# Substitutions in a minibinder against an Acinetobacter UPF0033 protein

The target was a UPF0033 domain-containing protein from Acinetobacter.

Target sequence: MSESNFSVDHEIDARQQPCPMPILMLKRTLKIALQGQILLVKATDPNSQQDLIHFCKIQNLNILQMTQQTNEFHYYIEKS

Starting minibinder sequence: SNLNFSRKELRRVANAIVKTLKKNGLYGEARLVRRVAKFQPPATMASDMVDVLSKKALKKAAKAMRKQGTAVAREFAKKAEARLAEKAQ

The predicted pose of the binder on its target:
Amino acid sequence: MSESNFSVDHEIDARQQPCPMPILMLKRTLKIALQGQILLVKATDPNSQQDLIHFCKIQNLNILQMTQQTNEFHYYIEKS
Amino acid sequence: SNLNFSRKELRRVANAIVKTLKKNGLYGEARLVRRVAKFQPPATMASDMVDVLSKKALKKAAKAMRKQGTAVAREFAKKAEARLAEKAQ
């Protein structure tokens, strides 16, 4: 995929939330998401990036794209 | 819902879990448990710790907490074992 034109199924607004809240919000949303659905996590805590990447690795979640927009990070995650 | 354990009791269990995870080379998960213990309210802390752990980490932590024997440690181990049973499906 050369562009981030994903249709987002679940948006998780974790802006202004310290770690580990973005991970916990992602985990809670994954309980209701369907296989193959795309989740967008928006976060502002720079410490959340390392932890989100690690969490996705240990849970076998596919990070399709990570972007930074001004003061926030966006993670597009596929439920495998 | 969650049992009424104090933050101090829950943090003692979290510290023991961190020690176990570091012993097994699971440093990323140890960091996540530390963050849960620092920021999450007592009412959800045990389940939040379970939520951030891989299957391997849950197995190691549950075993260690069964040996500890406190009510808080047993509750964590029970939640971890339930999660492991779900994953075995």
């Amino acid at each position: 995929m050369s562009e981030s034109n994903f249709s987002v199924d679940h948006e998780i607004d974790a802006r202004q939330q310290p770690c580990p809240m973005p991970i916990l919000m992602l985990k809670r949303t994954l309980k209701i998401a369907l296989q193959g659905q795309i989740l967008l996590v928006k976060a502002t805590d720079p410490n959340s990036q390392q932890d989100l990447i690690h969490f996705c690795k240990i849970q076998n979640l596919n990070i399709l794209q990570m972007t930074q927009q001004t003061n926030e990070f966006h993670y597009y995650i596929e439920k495998s | 819902s969650n049992l009424n354990f104090s933050r101090k009791e829950l943090r003692r269990v979290a510290n023991a879990i961190v020690k176990t995870l570091k012993k097994n080379g699971l440093y990323g998960e140890a960091r996540l448990v530390r963050r849960v213990a620092k920021f999450q309210p007592p009412a959800t802390m045990a389940s939040d710790m379970v939520d951030v752990l891989s299957k391997k980490a849950l197995k190691k932590a549950a075993k260690a907490m069964r040996k500890q024997g406190t009510a808080v440690a047993r509750e964590f181990a029970k939640k971890a074992e339930a999660r492991l049973a779900e994953k075995a499906q």

All structures and binding effects described here were computed, and none has been tested by experiment.

(1) Were the binder to take on D51->G, the prediction went, binding would weaken. The binder's D51, in helix 3, had rested against target K27, and with glycine there the candidate could not be placed reliably on the target. Glycine removes the side chain and tends to loosen a helix, and either effect could have mattered. The starting design remained the parent sequence, the best so far and the basis for the next comparison.

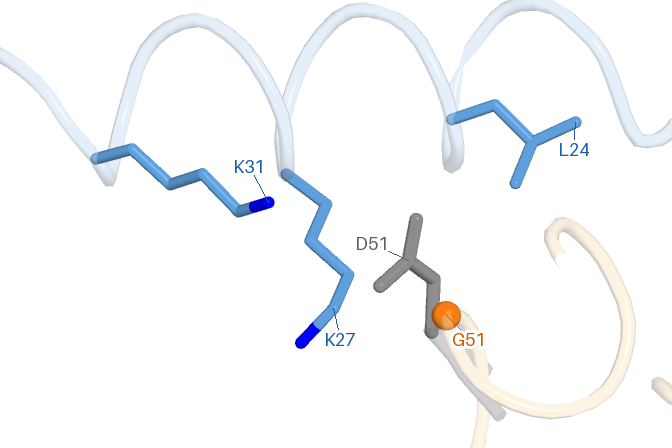
Binder substitution D51->G, with the old residue in gray, the new one in orange and target L24, K27 and K31 in blue. In every panel, a dashed line is a polar contact in that particular model; the text goes by what most predictions agree on, which may be fewer bonds.

(2) The effect of V36->L + D48->E on predicted binding was detrimental. Binder V36, in helix 2, had sat against target P20, while D48, in helix 3, had touched target L24 and formed a salt bridge with R28. No dependable complex emerged for the candidate. Both substitutions lengthen a side chain without changing its character, which suggests a problem of fit, though neither could be blamed individually. The pair was dropped.

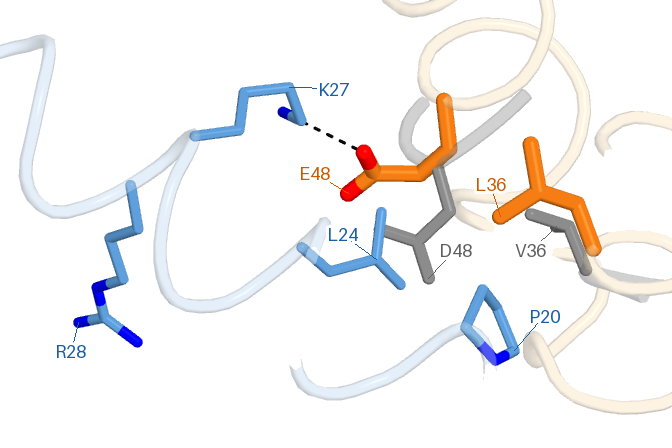
Binder substitutions V36->L + D48->E, with target P20, L24, K27 and R28.

(3) For R35->K + F39->N, the computed call was improved binding relative to the parent sequence. In the binder's helix 2, R35 had lain against target C19 and P20, and F39 against P20. The new K35 kept the C19 contact and formed a salt bridge with target D51, while N39 hydrogen-bonded to the backbone of C19. Nearby, binder Q40 gained a contact with target P20. Well-placed polar groups appeared to suit this target loop and the neighboring acid, although the credit could not be divided between the substitutions. Both were carried forward.

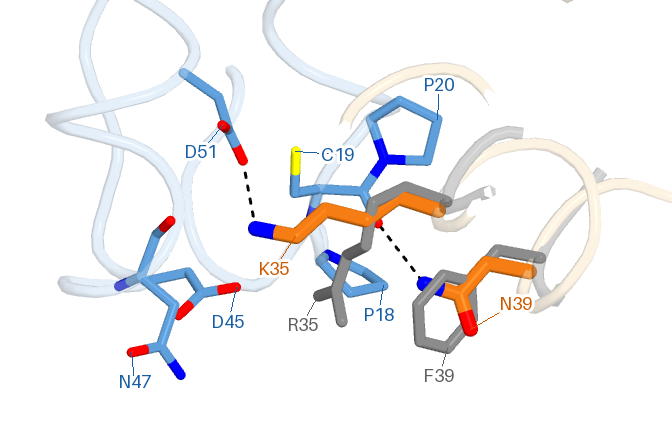
Binder substitutions R35->K + F39->N, with target P18, C19, P20, D45, N47 and D51.

(4) The K35->V change was predicted to hurt binding. Valine touched target C19 and P20, but it lacked the reach and charge for lysine's salt bridge with target D51. That bridge was probably worth more than the nonpolar contact replacing it, and the binder kept K35.

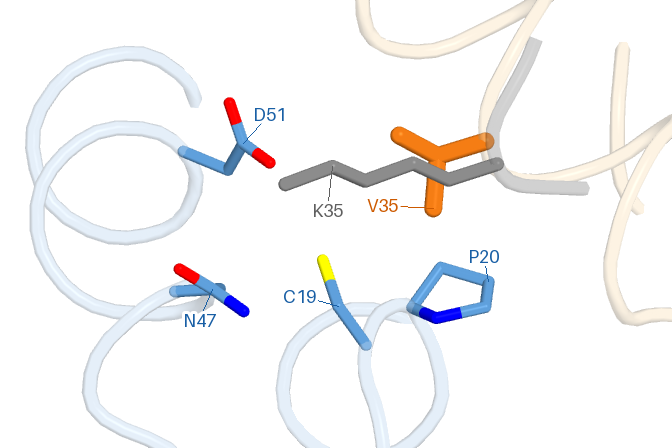
Binder substitution K35->V, with target C19, P20, N47 and D51.

(5) Given L32->R, modeled binding dropped sharply. Binder L32, in helix 2, had pressed against target D51. Arginine might seem a natural partner for that acid, yet the candidate found no convincing position on the target. The site may need a compact, nonpolar side chain more than another positive charge. Leucine stayed.

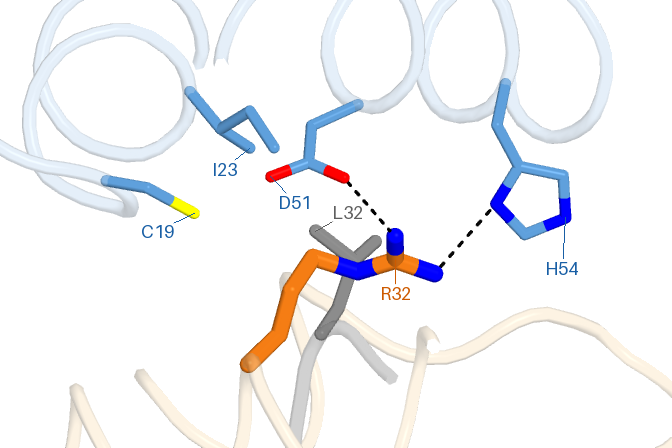
Binder substitution L32->R, with target C19, I23, D51 and H54.

(6) With L32->H in the binder, the expected result was a large loss of binding. Leucine's contact with target D51 gave way to an uncertain arrangement of the two proteins. Histidine is shorter than arginine and usually uncharged, so length and charge alone seemed unlikely to explain this position's sensitivity. A flat, polar ring may simply be a poor stand-in for leucine. The parent sequence stood.

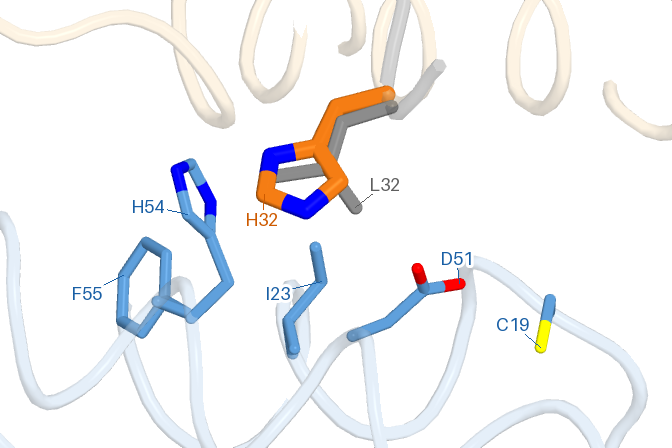
Binder substitution L32->H, with target C19, I23, D51, H54 and F55.

(7) The computed effect of E29->V on binding was strongly detrimental. Binder E29, in helix 2, had leaned on target I58, and the valine candidate yielded no trustworthy interface. Valine is hydrophobic like that isoleucine, but it is short and branches near the backbone, so it may have lacked the reach or suited the helix poorly. E29 was retained.

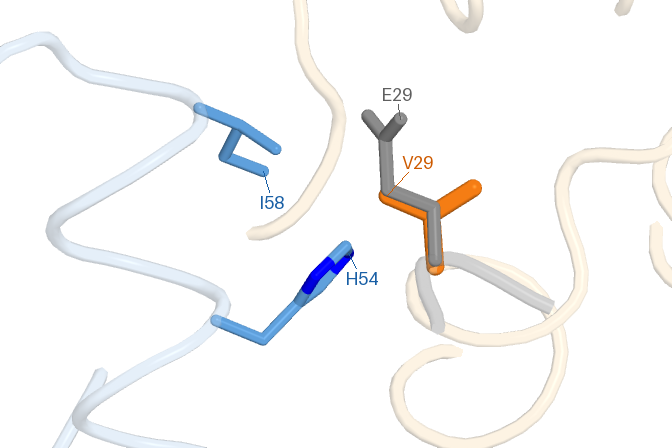
Binder substitution E29->V, with target H54 and I58.

(8) For V36->I + S54->L, the prediction was much weaker binding than with the parent sequence. Binder V36 had met target P20, and S54, in a binder loop, had met target I58. Where their replacements would sit was unresolved. Both are bulkier, making crowding plausible at either site, and neither was kept.

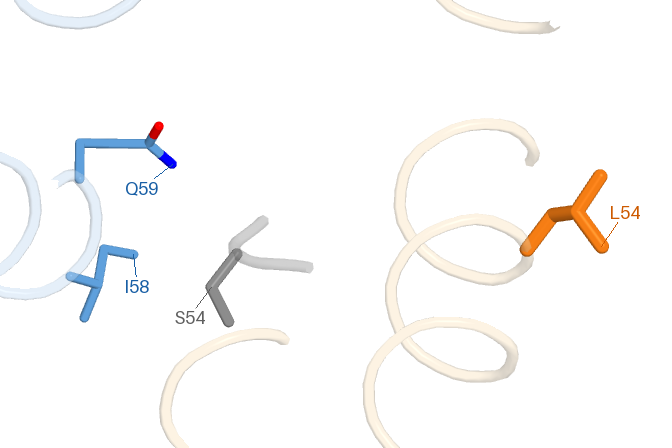
Binder substitution S54->L, overlaid on the parent sequence's pose, with target I58 and Q59.

(9) The D51->S + L53->D change badly hurt predicted binding. The binder's D51 had contacted target K27, and its loop residue L53 had only grazed target Q59. The candidate had no well-defined bound structure. Removing an acid beside a target lysine could have been costly, as could putting a charge in place of the loop's leucine, but the two effects were not separable. Both substitutions were discarded.

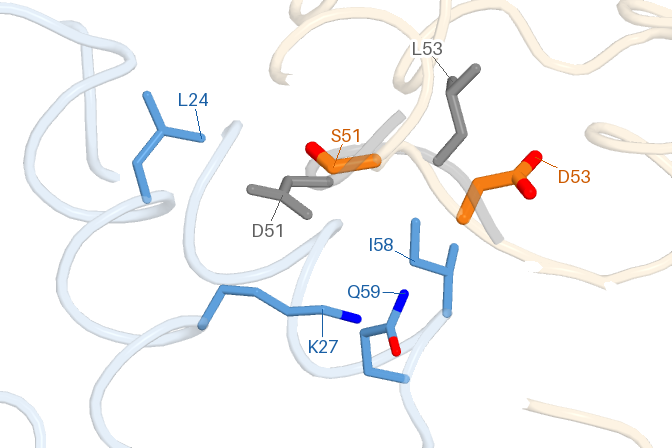
Binder substitutions D51->S + L53->D, overlaid on the parent sequence's pose, with target L24, K27, I58 and Q59.

(10) Computed binding, given K35->W + S54->I, fell steeply. Binder K35 had touched target C19 and paired with target D51, while S54 had rested on target I58. Tryptophan cannot make that salt bridge, and both replacements add bulk. These were only likely causes, since the new complex could not be modeled with confidence. The parent sequence was unchanged.

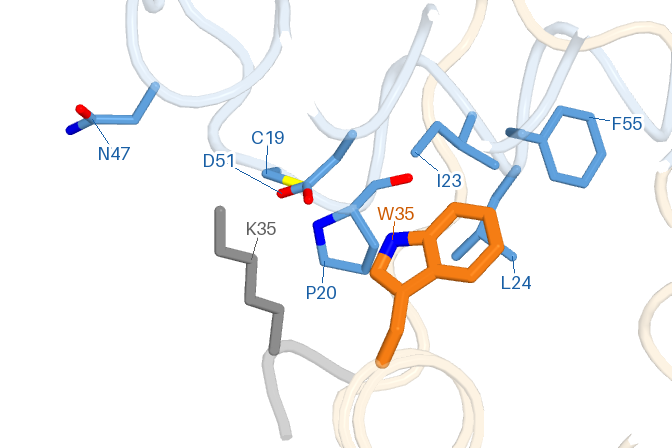
Binder substitution K35->W, overlaid on the parent sequence's pose, with target C19, P20, I23, L24, N47, D51 and F55.

(11) Giving the binder Q68->E resulted in essentially no change in predicted binding. Position 68, in helix 4, made no consistent contact with the target as either residue. Elsewhere, a contact between binder R31 and target D51 was lost at no apparent cost. The substitution was not carried forward.

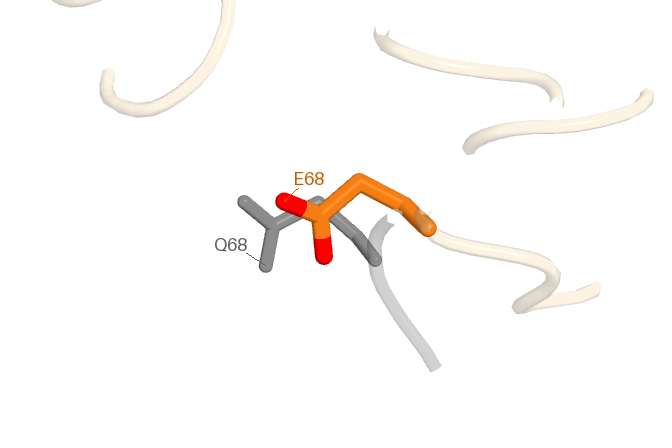
Binder substitution Q68->E, with no target residue close enough to be drawn.

(12) The effect of S54->Q on modeled binding was severely detrimental. Glutamine kept serine's contact with target I58 and also reached target Q59, forming a hydrogen bond. Binder R31 lost its contact with target D51, but the previous candidate had tolerated that, so the contacts did not explain the result. One possibility is that the binder's loop accommodates a larger side chain poorly, even one that finds a partner. S54 stayed.

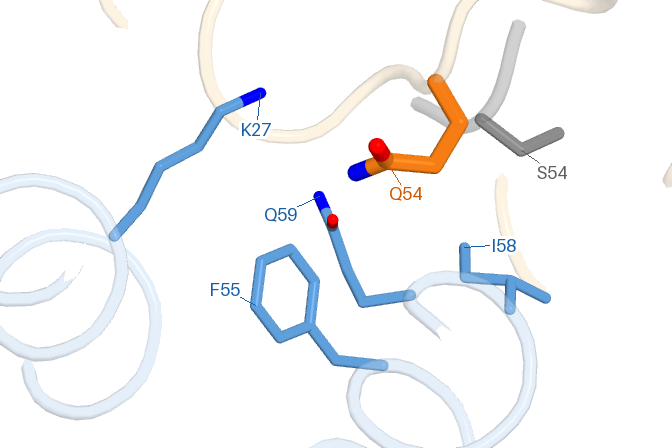
Binder substitution S54->Q, with target K27, F55, I58 and Q59.

(13) For R83->E, the computed call was greatly improved binding. Binder R83, in helix 5, had held a positive charge close to target K27. Glutamate instead formed salt bridges with target K27 and K31. The binder's D51 also gained a salt bridge with target K31, and the backbone of binder L53 gained a hydrogen bond to target Q59. Turning repulsion into attraction most likely drove the gain, and this candidate became the parent sequence.

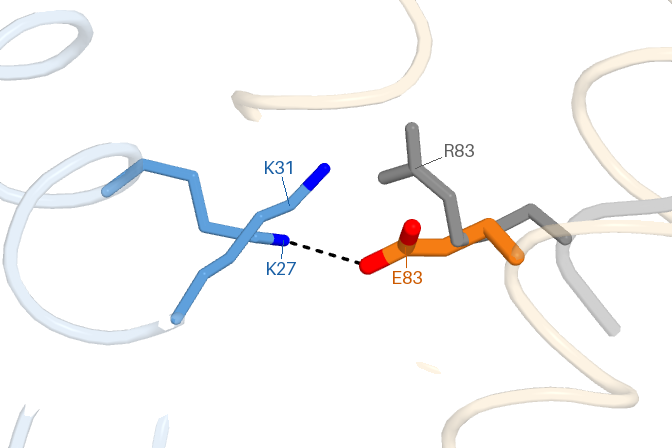
Binder substitution R83->E, with target K27 and K31.

(14) The L32->K change was expected to hurt binding severely. Where binder L32 had lain against target D51, lysine left no reliable interface to inspect. Together with the arginine and histidine results, this suggested that the position needs leucine's shape or hydrophobicity, despite the acid next to it. Lysine was rejected.

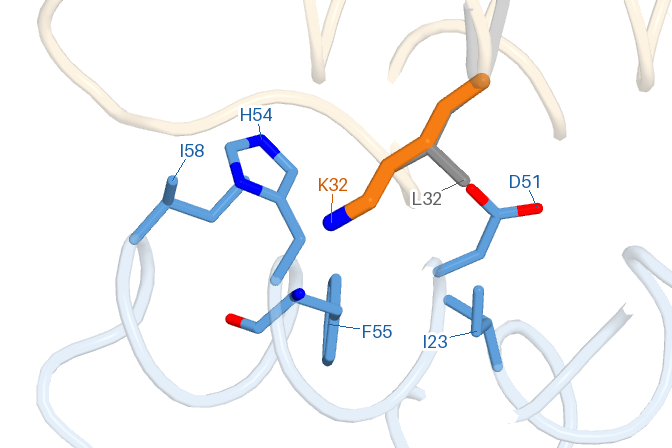
Binder substitution L32->K, overlaid on the parent sequence's pose, with target I23, D51, H54, F55 and I58.

(15) With Q40->V + D48->N, predicted binding dropped. The binder's loop residue Q40 had fitted against target P20 and L24, which the shorter valine only brushed. Binder N48 kept aspartate's contact with target L24 but, being neutral, lost the salt bridge with R28. Either loss could account for the outcome, and the pair was set aside.

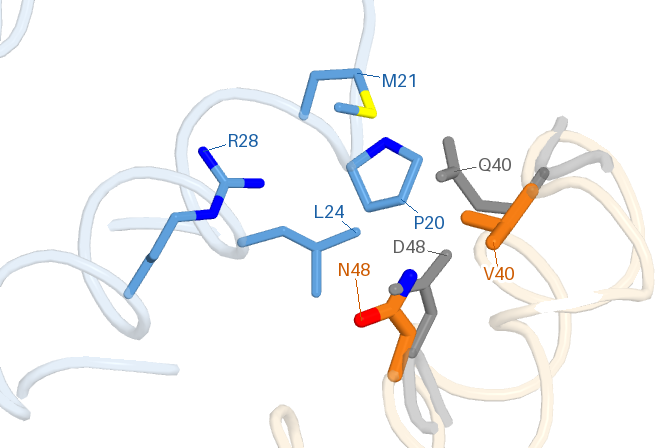
Binder substitutions Q40->V + D48->N, with target P20, M21, L24 and R28.

(16) Were the binder to adopt S47->D + E75->D, the estimate was that binding would stay about the same. Position 47, in helix 3, and position 75, in helix 5, had no lasting contact with the target before or after. Extra negative charge seemed to offer little without a partner, and the parent sequence was kept.

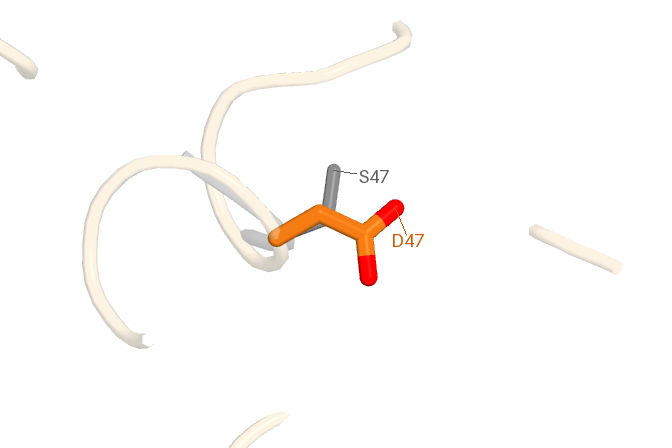
Binder substitution S47->D, with no target residue close enough to be drawn.

(17) The predicted effect of E29->R on binding was strongly unfavorable. Binder E29 had contacted target I58, whereas the arginine candidate's placement was uncertain. Arginine is long and comfortable in helices, so valine's shape could not explain both losses at this position. Both substitutions removed a negative charge, which may matter, although the I58 contact did not show why. E29 remained.

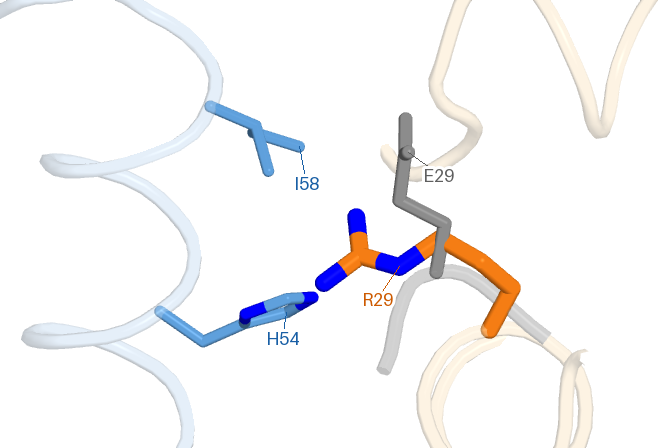
Binder substitution E29->R, with target H54 and I58.

(18) For S54->G, modeled binding improved relative to the parent sequence. Serine had sat against target I58, while glycine only skimmed target I58 and Q59, so closer side-chain contact was not the explanation. Glycine may have relieved crowding or let the binder's loop bend more comfortably. That reading fits the loss with glutamine, as well as the losses of the paired candidates carrying leucine or isoleucine here. G54 was carried forward.

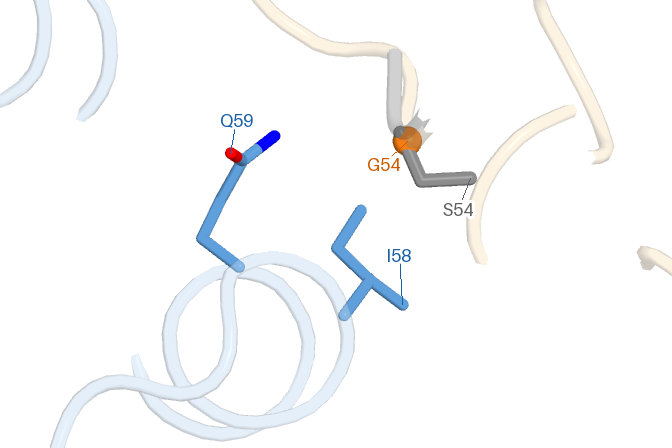
Binder substitution S54->G, with target I58 and Q59.

(19) The R74->K change was roughly neutral for predicted binding. Neither residue at this position in the binder's helix 5 engaged the target consistently, and the charge was preserved, so the interface probably had little to respond to. The substitution was not kept.

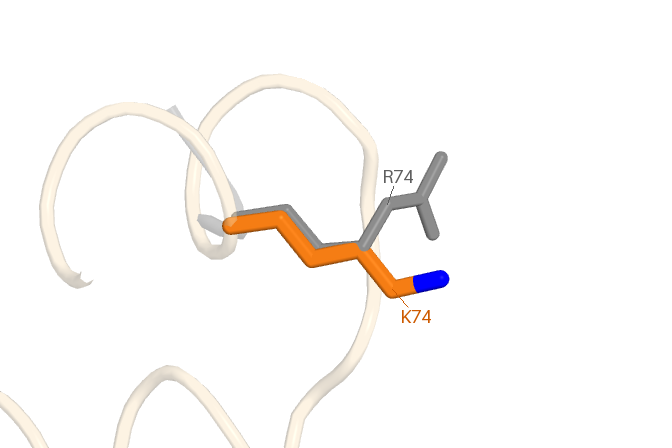
Binder substitution R74->K, with no target residue close enough to be drawn.

The best design overall was candidate 18, which differed from the start by R35->K + F39->N + S54->G + R83->E. It was predicted to bind far better than the starting design, and its interface was modeled with confidence.

Final sequence: SNLNFSRKELRRVANAIVKTLKKNGLYGEARLVRKVAKNQPPATMASDMVDVLGKKALKKAAKAMRKQGTAVAREFAKKAEAELAEKAQ

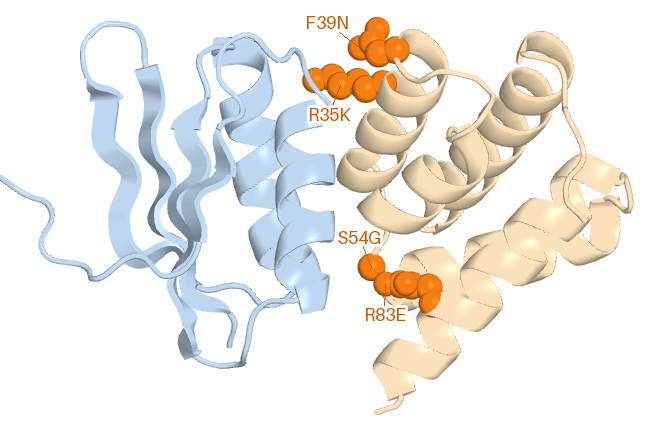
The whole final complex, with the target in pale blue, the binder in pale orange and the side chains that differ from the start as orange spheres.

Against this target, the predictions favored acidic residues facing target K27 and K31. In the final model, binder E83 paired with K27, while binder D51 touched K27 and paired with K31. Replacing the positive charge at binder position 83 gave the largest predicted gain. Binder K87, which hydrogen-bonded to target Q59, still lay near K27, but no candidate tested it.

Along the binder's helix 2, the favored residues were glutamate at 29 beside target H54 and I58, leucine at 32 against target D51, and lysine at 35 bridging to that same acid, as binder R31 also did. Valine at 36 covered target P20, and asparagine at 39 hydrogen-bonded to the backbone of target C19. Beyond that helix, binder Q40 and D48 rested on target L24. The preferences at 36, 39, 40 and 48 were less certain, because those positions were only changed in pairs. Near target I58 and Q59, the predictions favored glycine at binder position 54, with the neighboring L53 backbone hydrogen-bonding to Q59.

The predictions argued against polar or positive replacements for binder L32, removing the acid at 29 or 51, giving up the salt bridge at 35, adding bulk at 54 and leaving arginine at 83. The substitutions tried away from the interface made little difference.